The binder covers a patch of a PadR family transcriptional regulator where helices meet strands and a glycine-rich loop. Aromatic and other nonpolar side chains lie here among charged ones, most of them basic.

Target sequence: MSQNKITSDLLRGHTDTMILRLLSEADRYGYEIVKMIAERSGGEYELKEATMYSSVRRLEAEGDIEWYWGDESQGGRRKYFRITEKGKATHASNKENWEYAKRVLENLL

Starting minibinder, 71 residues long: GEEEAARRIRAFAENLESALKGLSFEEKLALAESRVRAYMERNGITEEQISEDKVRELMFDFLMEYDDLLQ

Computed backbone of the complex, before any changes:
Amino acid sequence: MSQNKITSDLLRGHTDTMILRLLSEADRYGYEIVKMIAERSGGEYELKEATMYSSVRRLEAEGDIEWYWGDESQGGRRKYFRITEKGKATHASNKENWEYAKRVLENLL
Amino acid sequence: GEEEAARRIRAFAENLESALKGLSFEEKLALAESRVRAYMERNGITEEQISEDKVRELMFDFLMEYDDLLQ
């Protein structure tokens, strides 16, 4: 049985921030974001595709990201996501809130 | 090669629009993968030409790009 597991419940509310972080580094297509999260977690966390989709839709609706058609030789064009100035502010705020939450929780766990 | 297989798979996936309407994103992805796998088998597109991982990537990206149109 798996003993150490990062559950979606444990990471609830952080998916948007992870996506915004990756997009602050470069414009990316959707599946690239899924793969990179698995890589950066050392394989310890795999973002489910449906969760990724939900987060992207929310970030888009709130004006935190936008998209454009990129050129792609793999049989079609790809939708690339780009962080907006509002999204950069959201990421910074979310990161600051996380740092605060970590400090508070260290005294309670 | 892989590029030709990917092009054929995307073209086939565009024909799944009516079958995909009304489903959740997770259901769309599962159905699209299932239908594409059957298409690949019927048309001799093999794992050596395009991996299962690449097929899932193509379907995910197809749905991300197409889902607004499938509302």

The binder's third helix lies across this patch, with helix 2 beside one of the target's helices and helix 1 near the loop. All structures and binding outcomes here come from computer-built interfaces, not measurements. Each candidate applies its swaps to the running best, initially the starting design. Residues belong to the binder unless marked as the target's.

## Candidate 1

Once R10A+E57D is made, the binder is predicted to grip the target about as tightly as the running best, which stays in place. In helix 3, the shorter D57 keeps the salt bridge to target R78 but loses the hydrogen bond to target Y29. In helix 1, A10 gives up target G75. New contacts from E26 and F60 may offset these losses.

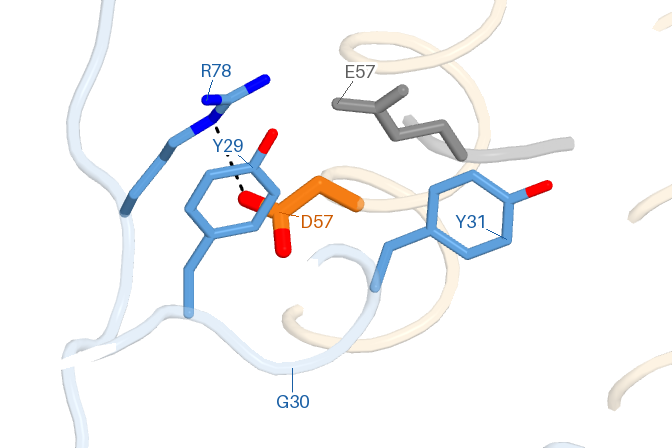
E57D beside target Y29, G30, Y31 and R78, with the old side chain gray, the new one orange and target residues blue. Only one of the repeated predictions is pictured each time, with dashes for its possible hydrogen bonds; the text goes by what most predictions agree on, which may be fewer bonds.

## Candidate 2

The A5V+E26D+Q49E variant's computed affinity probably stays level with the running best, and the swaps are not kept. Positions 5 and 49 make no lasting target contact, and either acid at position 26 in helix 2 only grazes target A50.

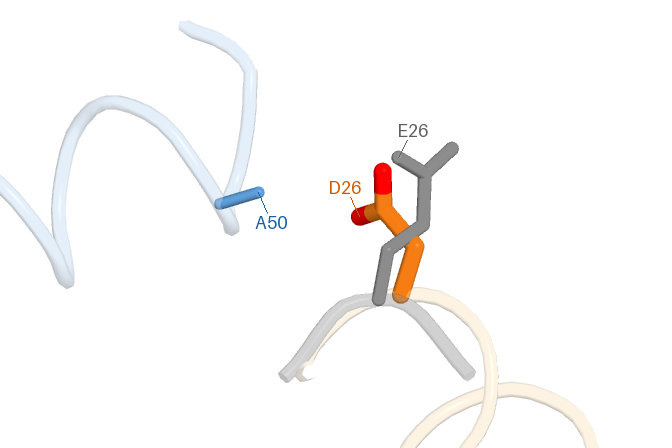
E26D beside target A50.

## Candidate 3

The R56M+M64F variant, set against the running best, is predicted to be a stronger binder, and both helix 3 swaps carry forward. M56 trades a salt bridge with target E49 for contact with target Y31. F64 stays against target Y53 and F81, leaves target V56, and now nestles against target M52 and K79. A ring plausibly suits these aromatic surroundings, though neither swap is tested alone.

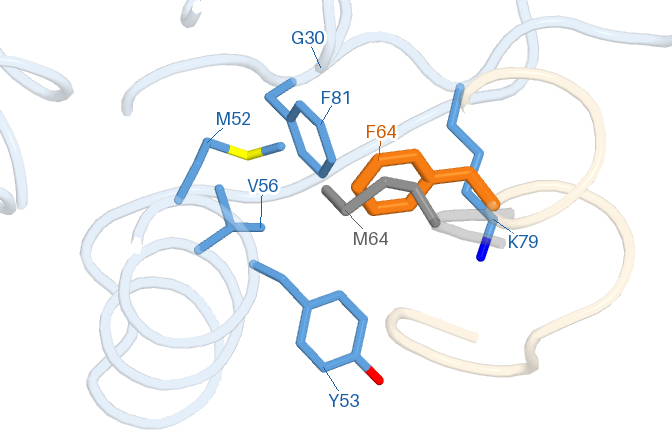
M64F among target G30, M52, Y53, V56, K79 and F81.

## Candidate 4

Next to the running best, the M56Y+Q71V variant is expected to bind worse. Y56 rests on target Y31 as methionine does, and the terminal position 71 stays off the interface. The contacts do not explain the decline.

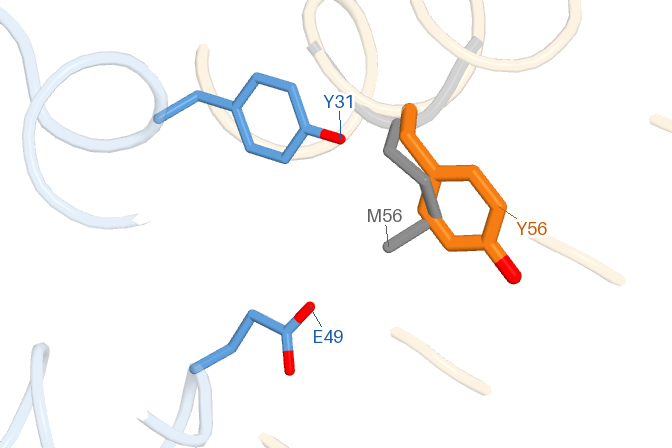
M56Y beside target Y31 and E49.

## Candidate 5

Relative to the running best, R7Q+L58H yields a poorer binder in the prediction. Position 7 in helix 1 shifts its glancing contact from target Q74 to target G75, while H58 in helix 3 meets target Q74 more fully than leucine does. That added contact offers no obvious reason for the setback.

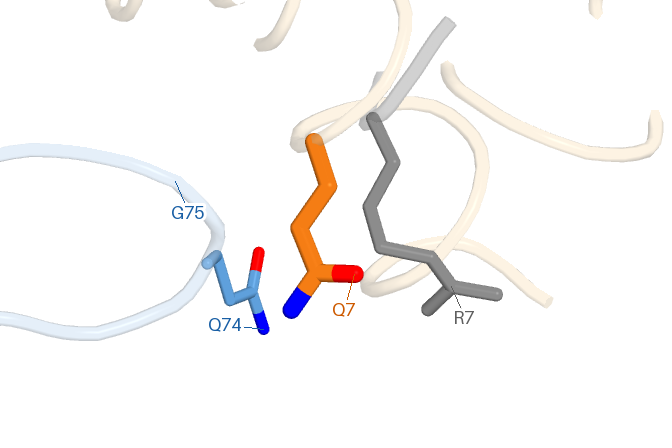
R7Q near target Q74 and G75.

## Candidate 6

Once F25I+D53F is made, the binder is predicted to grip more loosely than the running best. Beforehand, F25 in helix 2 leans on target Y53, while D53 in helix 3 hydrogen-bonds to target Y31 and pairs with target K35. Phenylalanine can form neither polar link, a possible cost, but the variant cannot be placed reliably enough to read its contacts.

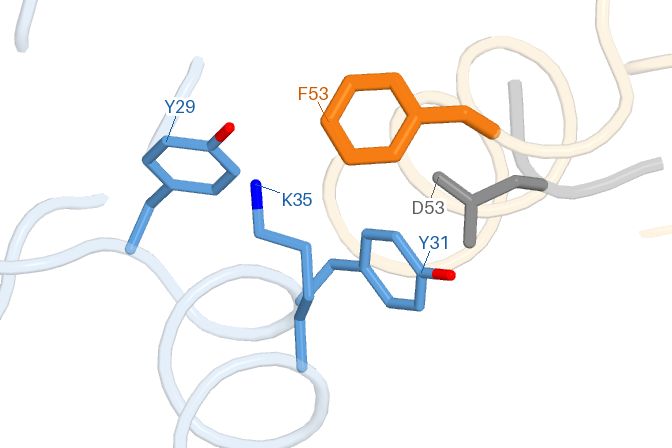
D53F beside target Y29, Y31 and K35.

## Candidate 7

The L23Y+K28Q+E65Q+D67E variant's modelled affinity probably rises above the running best, and all four swaps are kept. In helix 3, E67 retains the hydrogen bond to target Y53 and adds salt bridges to target R57 and K79, presumably through its longer reach. Q65 still bonds to the backbone of target R77, while positions 23 and 28 stay off the target. The new charge pairing is a plausible cause, but it is not isolated.

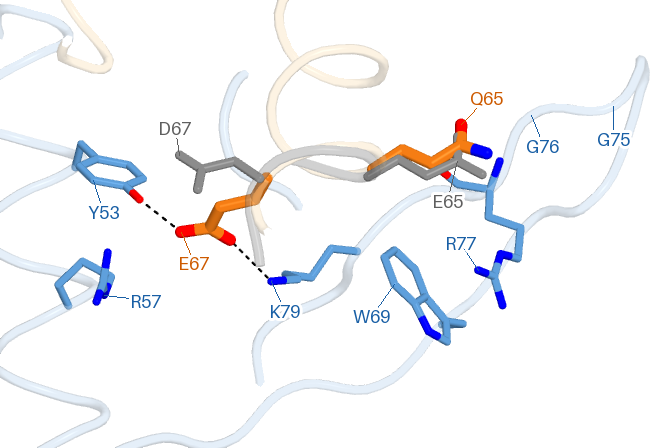
E65Q+D67E among target Y53, R57, W69, G75, G76, R77 and K79.

## Candidate 8

The E3V+M56N variant, set against the running best, is computed to be a weaker binder. Position 3 only brushes target Q74 either way. N56 still meets target Y31, but a short, neutral amide may cover that ring less well. Elsewhere, E67 loses its hydrogen bond to target Y53.

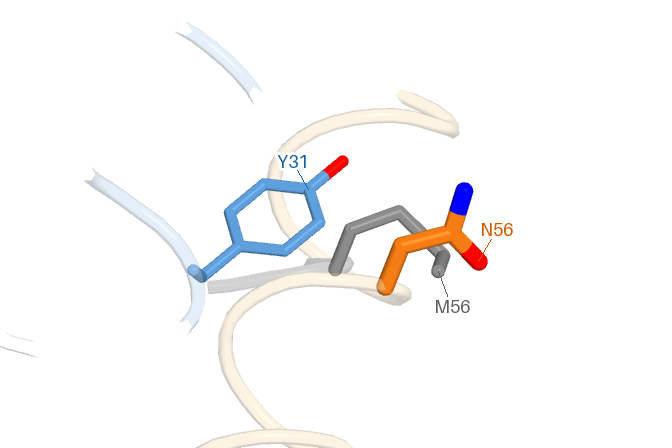
M56N beside target Y31.

## Candidate 9

Next to the running best, the E3M+E26D+D61N variant is predicted to bind far worse, and no dependable arrangement of the complex emerges. Before the swaps, E3 skims target Q74, E26 touches target A50, and D61 in helix 3 forms a salt bridge with target R78. Since E26D is tolerated in candidate 2, suspicion falls mainly on the charge removed at position 61.

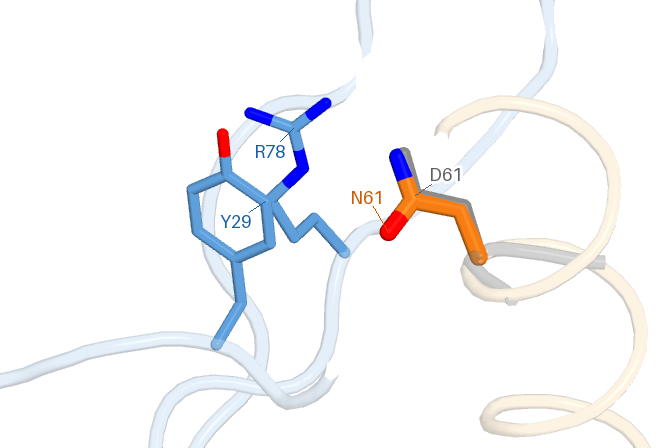
D61N, overlaid on the earlier design's pose, beside target Y29 and R78.

## Candidate 10

Relative to the running best, F60H+F64H is expected to make a far poorer binder. In helix 3, F60 lies against target Y31, V34, E49 and M52, and F64 continues that surface one turn along. Smaller, more polar histidines probably suit this largely nonpolar patch badly, although where the variant sits is uncertain.

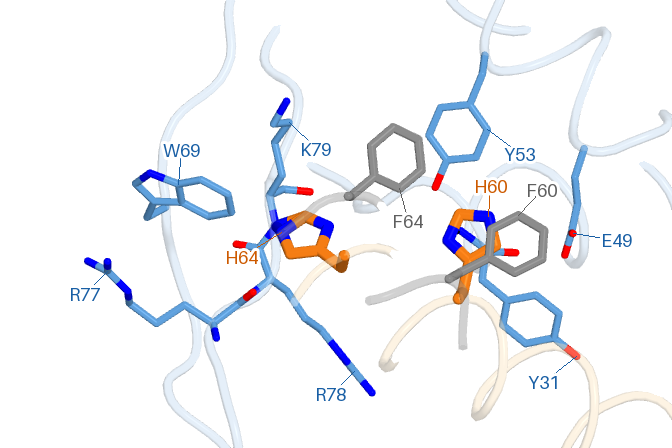
F60H+F64H with target Y31, E49, Y53, W69, R77, R78 and K79.

## Candidate 11

Once A5V+E17I+M56R is made, the binder is predicted to grip far more tightly than the running best, which it replaces. The restored R56 keeps methionine's contact with target Y31 and regains the salt bridge to target E49, as befits a long chain with a positive tip. This hints that candidate 3 advances despite losing arginine. V5 and I17 hold no target contact, yet their helix gains contacts with the target's loop through R7 and R10, so they may help indirectly.

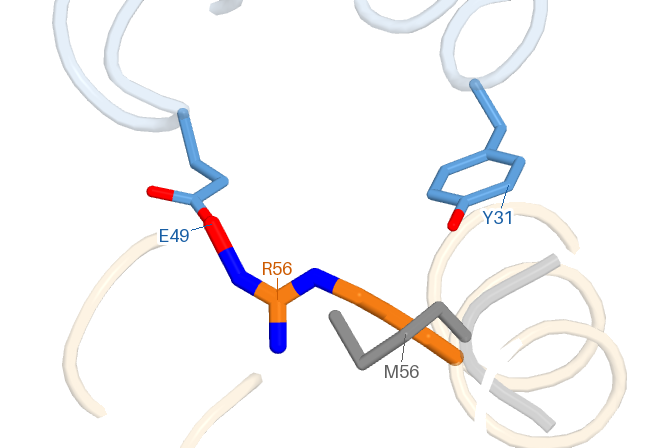
M56R beside target Y31 and E49.

## Candidate 12

The A6L+E14L+F64L variant's computed affinity probably sinks far below the running best. L64 still touches target Y53 and F81 but loses target M52, and meets target K79 only through a backbone hydrogen bond. Leucine may underfill the ring's space. The helix 1 swaps could also matter: L6 stays on target Q74, while L14 loses a faint contact with target G75.

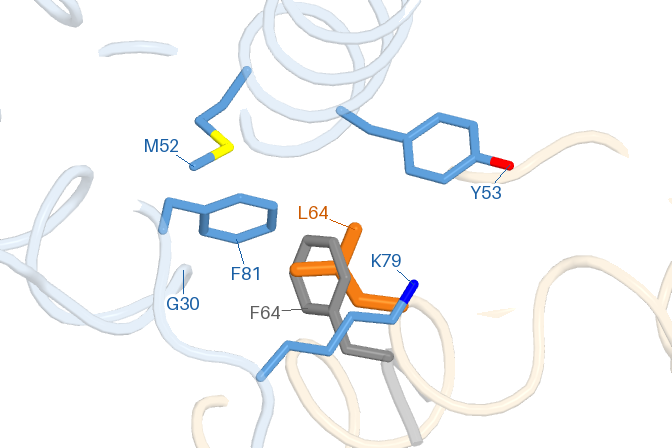
F64L among target G30, M52, Y53, K79 and F81.

## Candidate 13

The R7M+D53Q+K54Q+Q65Y variant, set against the running best, is predicted to be a much weaker binder. M7 and Q54 both let go of target Q74. Q53 keeps the hydrogen bond to target Y31 but lacks the charge to pair with target K35. Y65 lies against target W69 and R77 without glutamine's bond to the latter's backbone. These mostly polar losses probably add up.

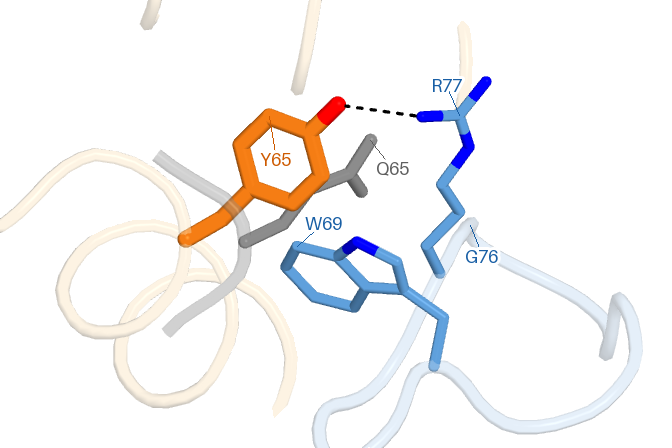
Q65Y beside target W69, G76 and R77.

## Candidate 14

Next to the running best, the E57M+Q65W variant is modelled as binding far worse. M57 remains against target Y29 and Y31 but forfeits the hydrogen bond to the former and the salt bridge to target R78. W65, like tyrosine, loses the bond to the backbone of target R77, and helix 1 sheds loop contacts. Nonpolar bulk seems a poor substitute for these polar links.

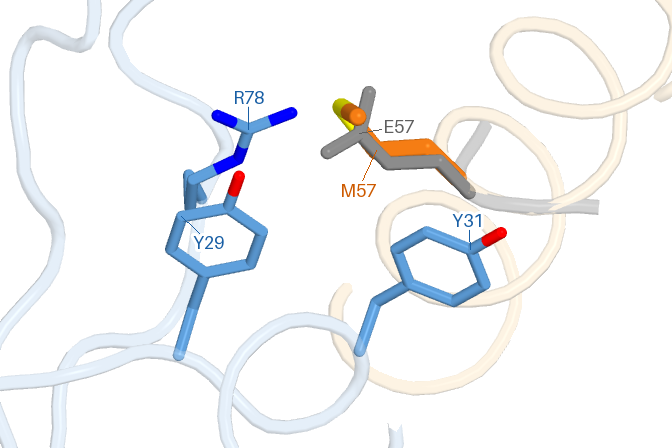
E57M beside target Y29, Y31 and R78.

## Candidate 15

Relative to the running best, R7M+F64V+E67P gives a far poorer binder in the prediction, with no trustworthy placement on the target. The swaps remove the arginine resting on target Q74, the ring at position 64, and the acid linking target Y53 and K79. Proline, which lacks a backbone amide hydrogen, may also distort the end of helix 3.

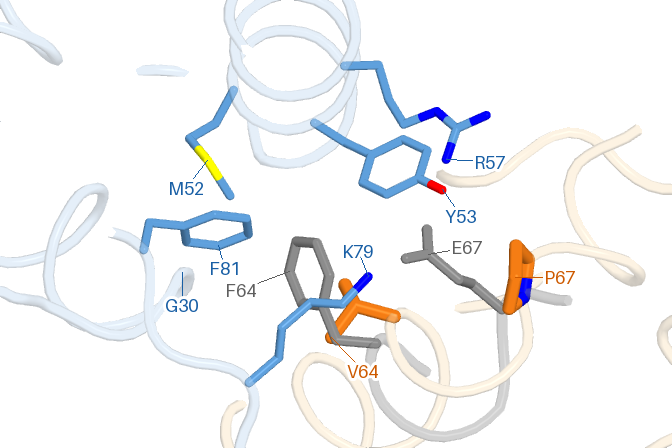
F64V+E67P with target G30, M52, Y53, R57, K79 and F81.

## Candidate 16

Once A6H+E57I+F60W+F64S is made, the binder is expected to grip far more loosely than the running best. Its position is unresolved, so only chemistry offers reasons. Isoleucine cannot pair with target R78, serine offers little surface to target Y53 and F81, and tryptophan may crowd the site beside target Y31. The effect of H6, replacing an alanine against target Q74, is unclear.

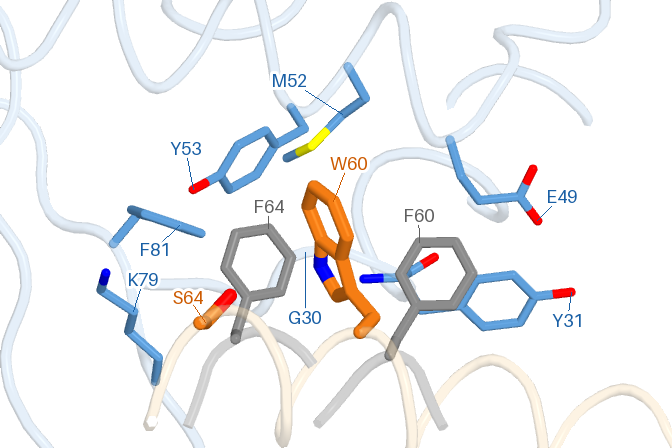
F60W+F64S with target G30, Y31, E49, M52, Y53, K79 and F81.

## Candidate 17

The F60L+D61A variant's predicted affinity probably falls far below the running best. L60 keeps target Y31 and E49 but no longer reaches target G30, V34 or M52. A61 loses the salt bridge to target R78. Reduced packing and lost charge could each contribute.

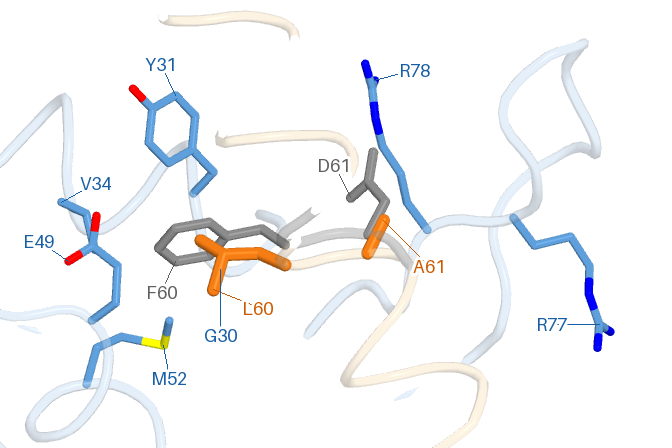
F60L+D61A among target G30, Y31, V34, E49, M52, R77 and R78.

## What the target favors

Candidate 11 is the best design overall, with a confidently modelled interface and far better predicted binding than the start. It carries A5V+E17I+L23Y+K28Q+M64F+E65Q+D67E.

Final sequence: GEEEVARRIRAFAENLISALKGYSFEEQLALAESRVRAYMERNGITEEQISEDKVRELMFDFLFQYEDLLQ

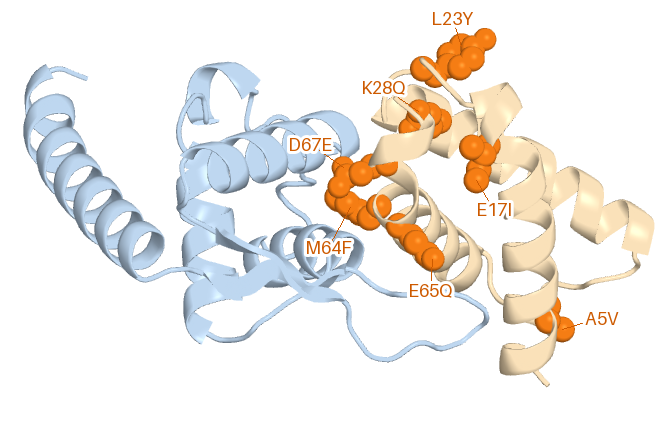
The final complex, with the target pale blue, the binder pale orange and side chains that differ from the start as orange spheres.

The predictions favor an interface carried by helix 3, though every swap comes with others, so individual preferences are inferred. At its center are two phenylalanines: F60 against target Y31, V34 and M52, and F64 against target M52, Y53 and F81.

Around them, the favored side chains complement the target's charges. D53 faces target K35, R56 faces target E49, acids at 57 and 61 meet target R78, and E67 reaches target K79 while hydrogen-bonding to target Y53. Position 57 appears to accept either acid. Q65 supplies a hydrogen bond to the backbone of target R77, while A6, R7, R10 and K54 hold the adjoining loop.

The predictions disfavor smaller or more polar replacements for the phenylalanines, neutral residues in place of the paired acids, tyrosine or asparagine at 56, bulky aromatics at 65, and proline within helix 3.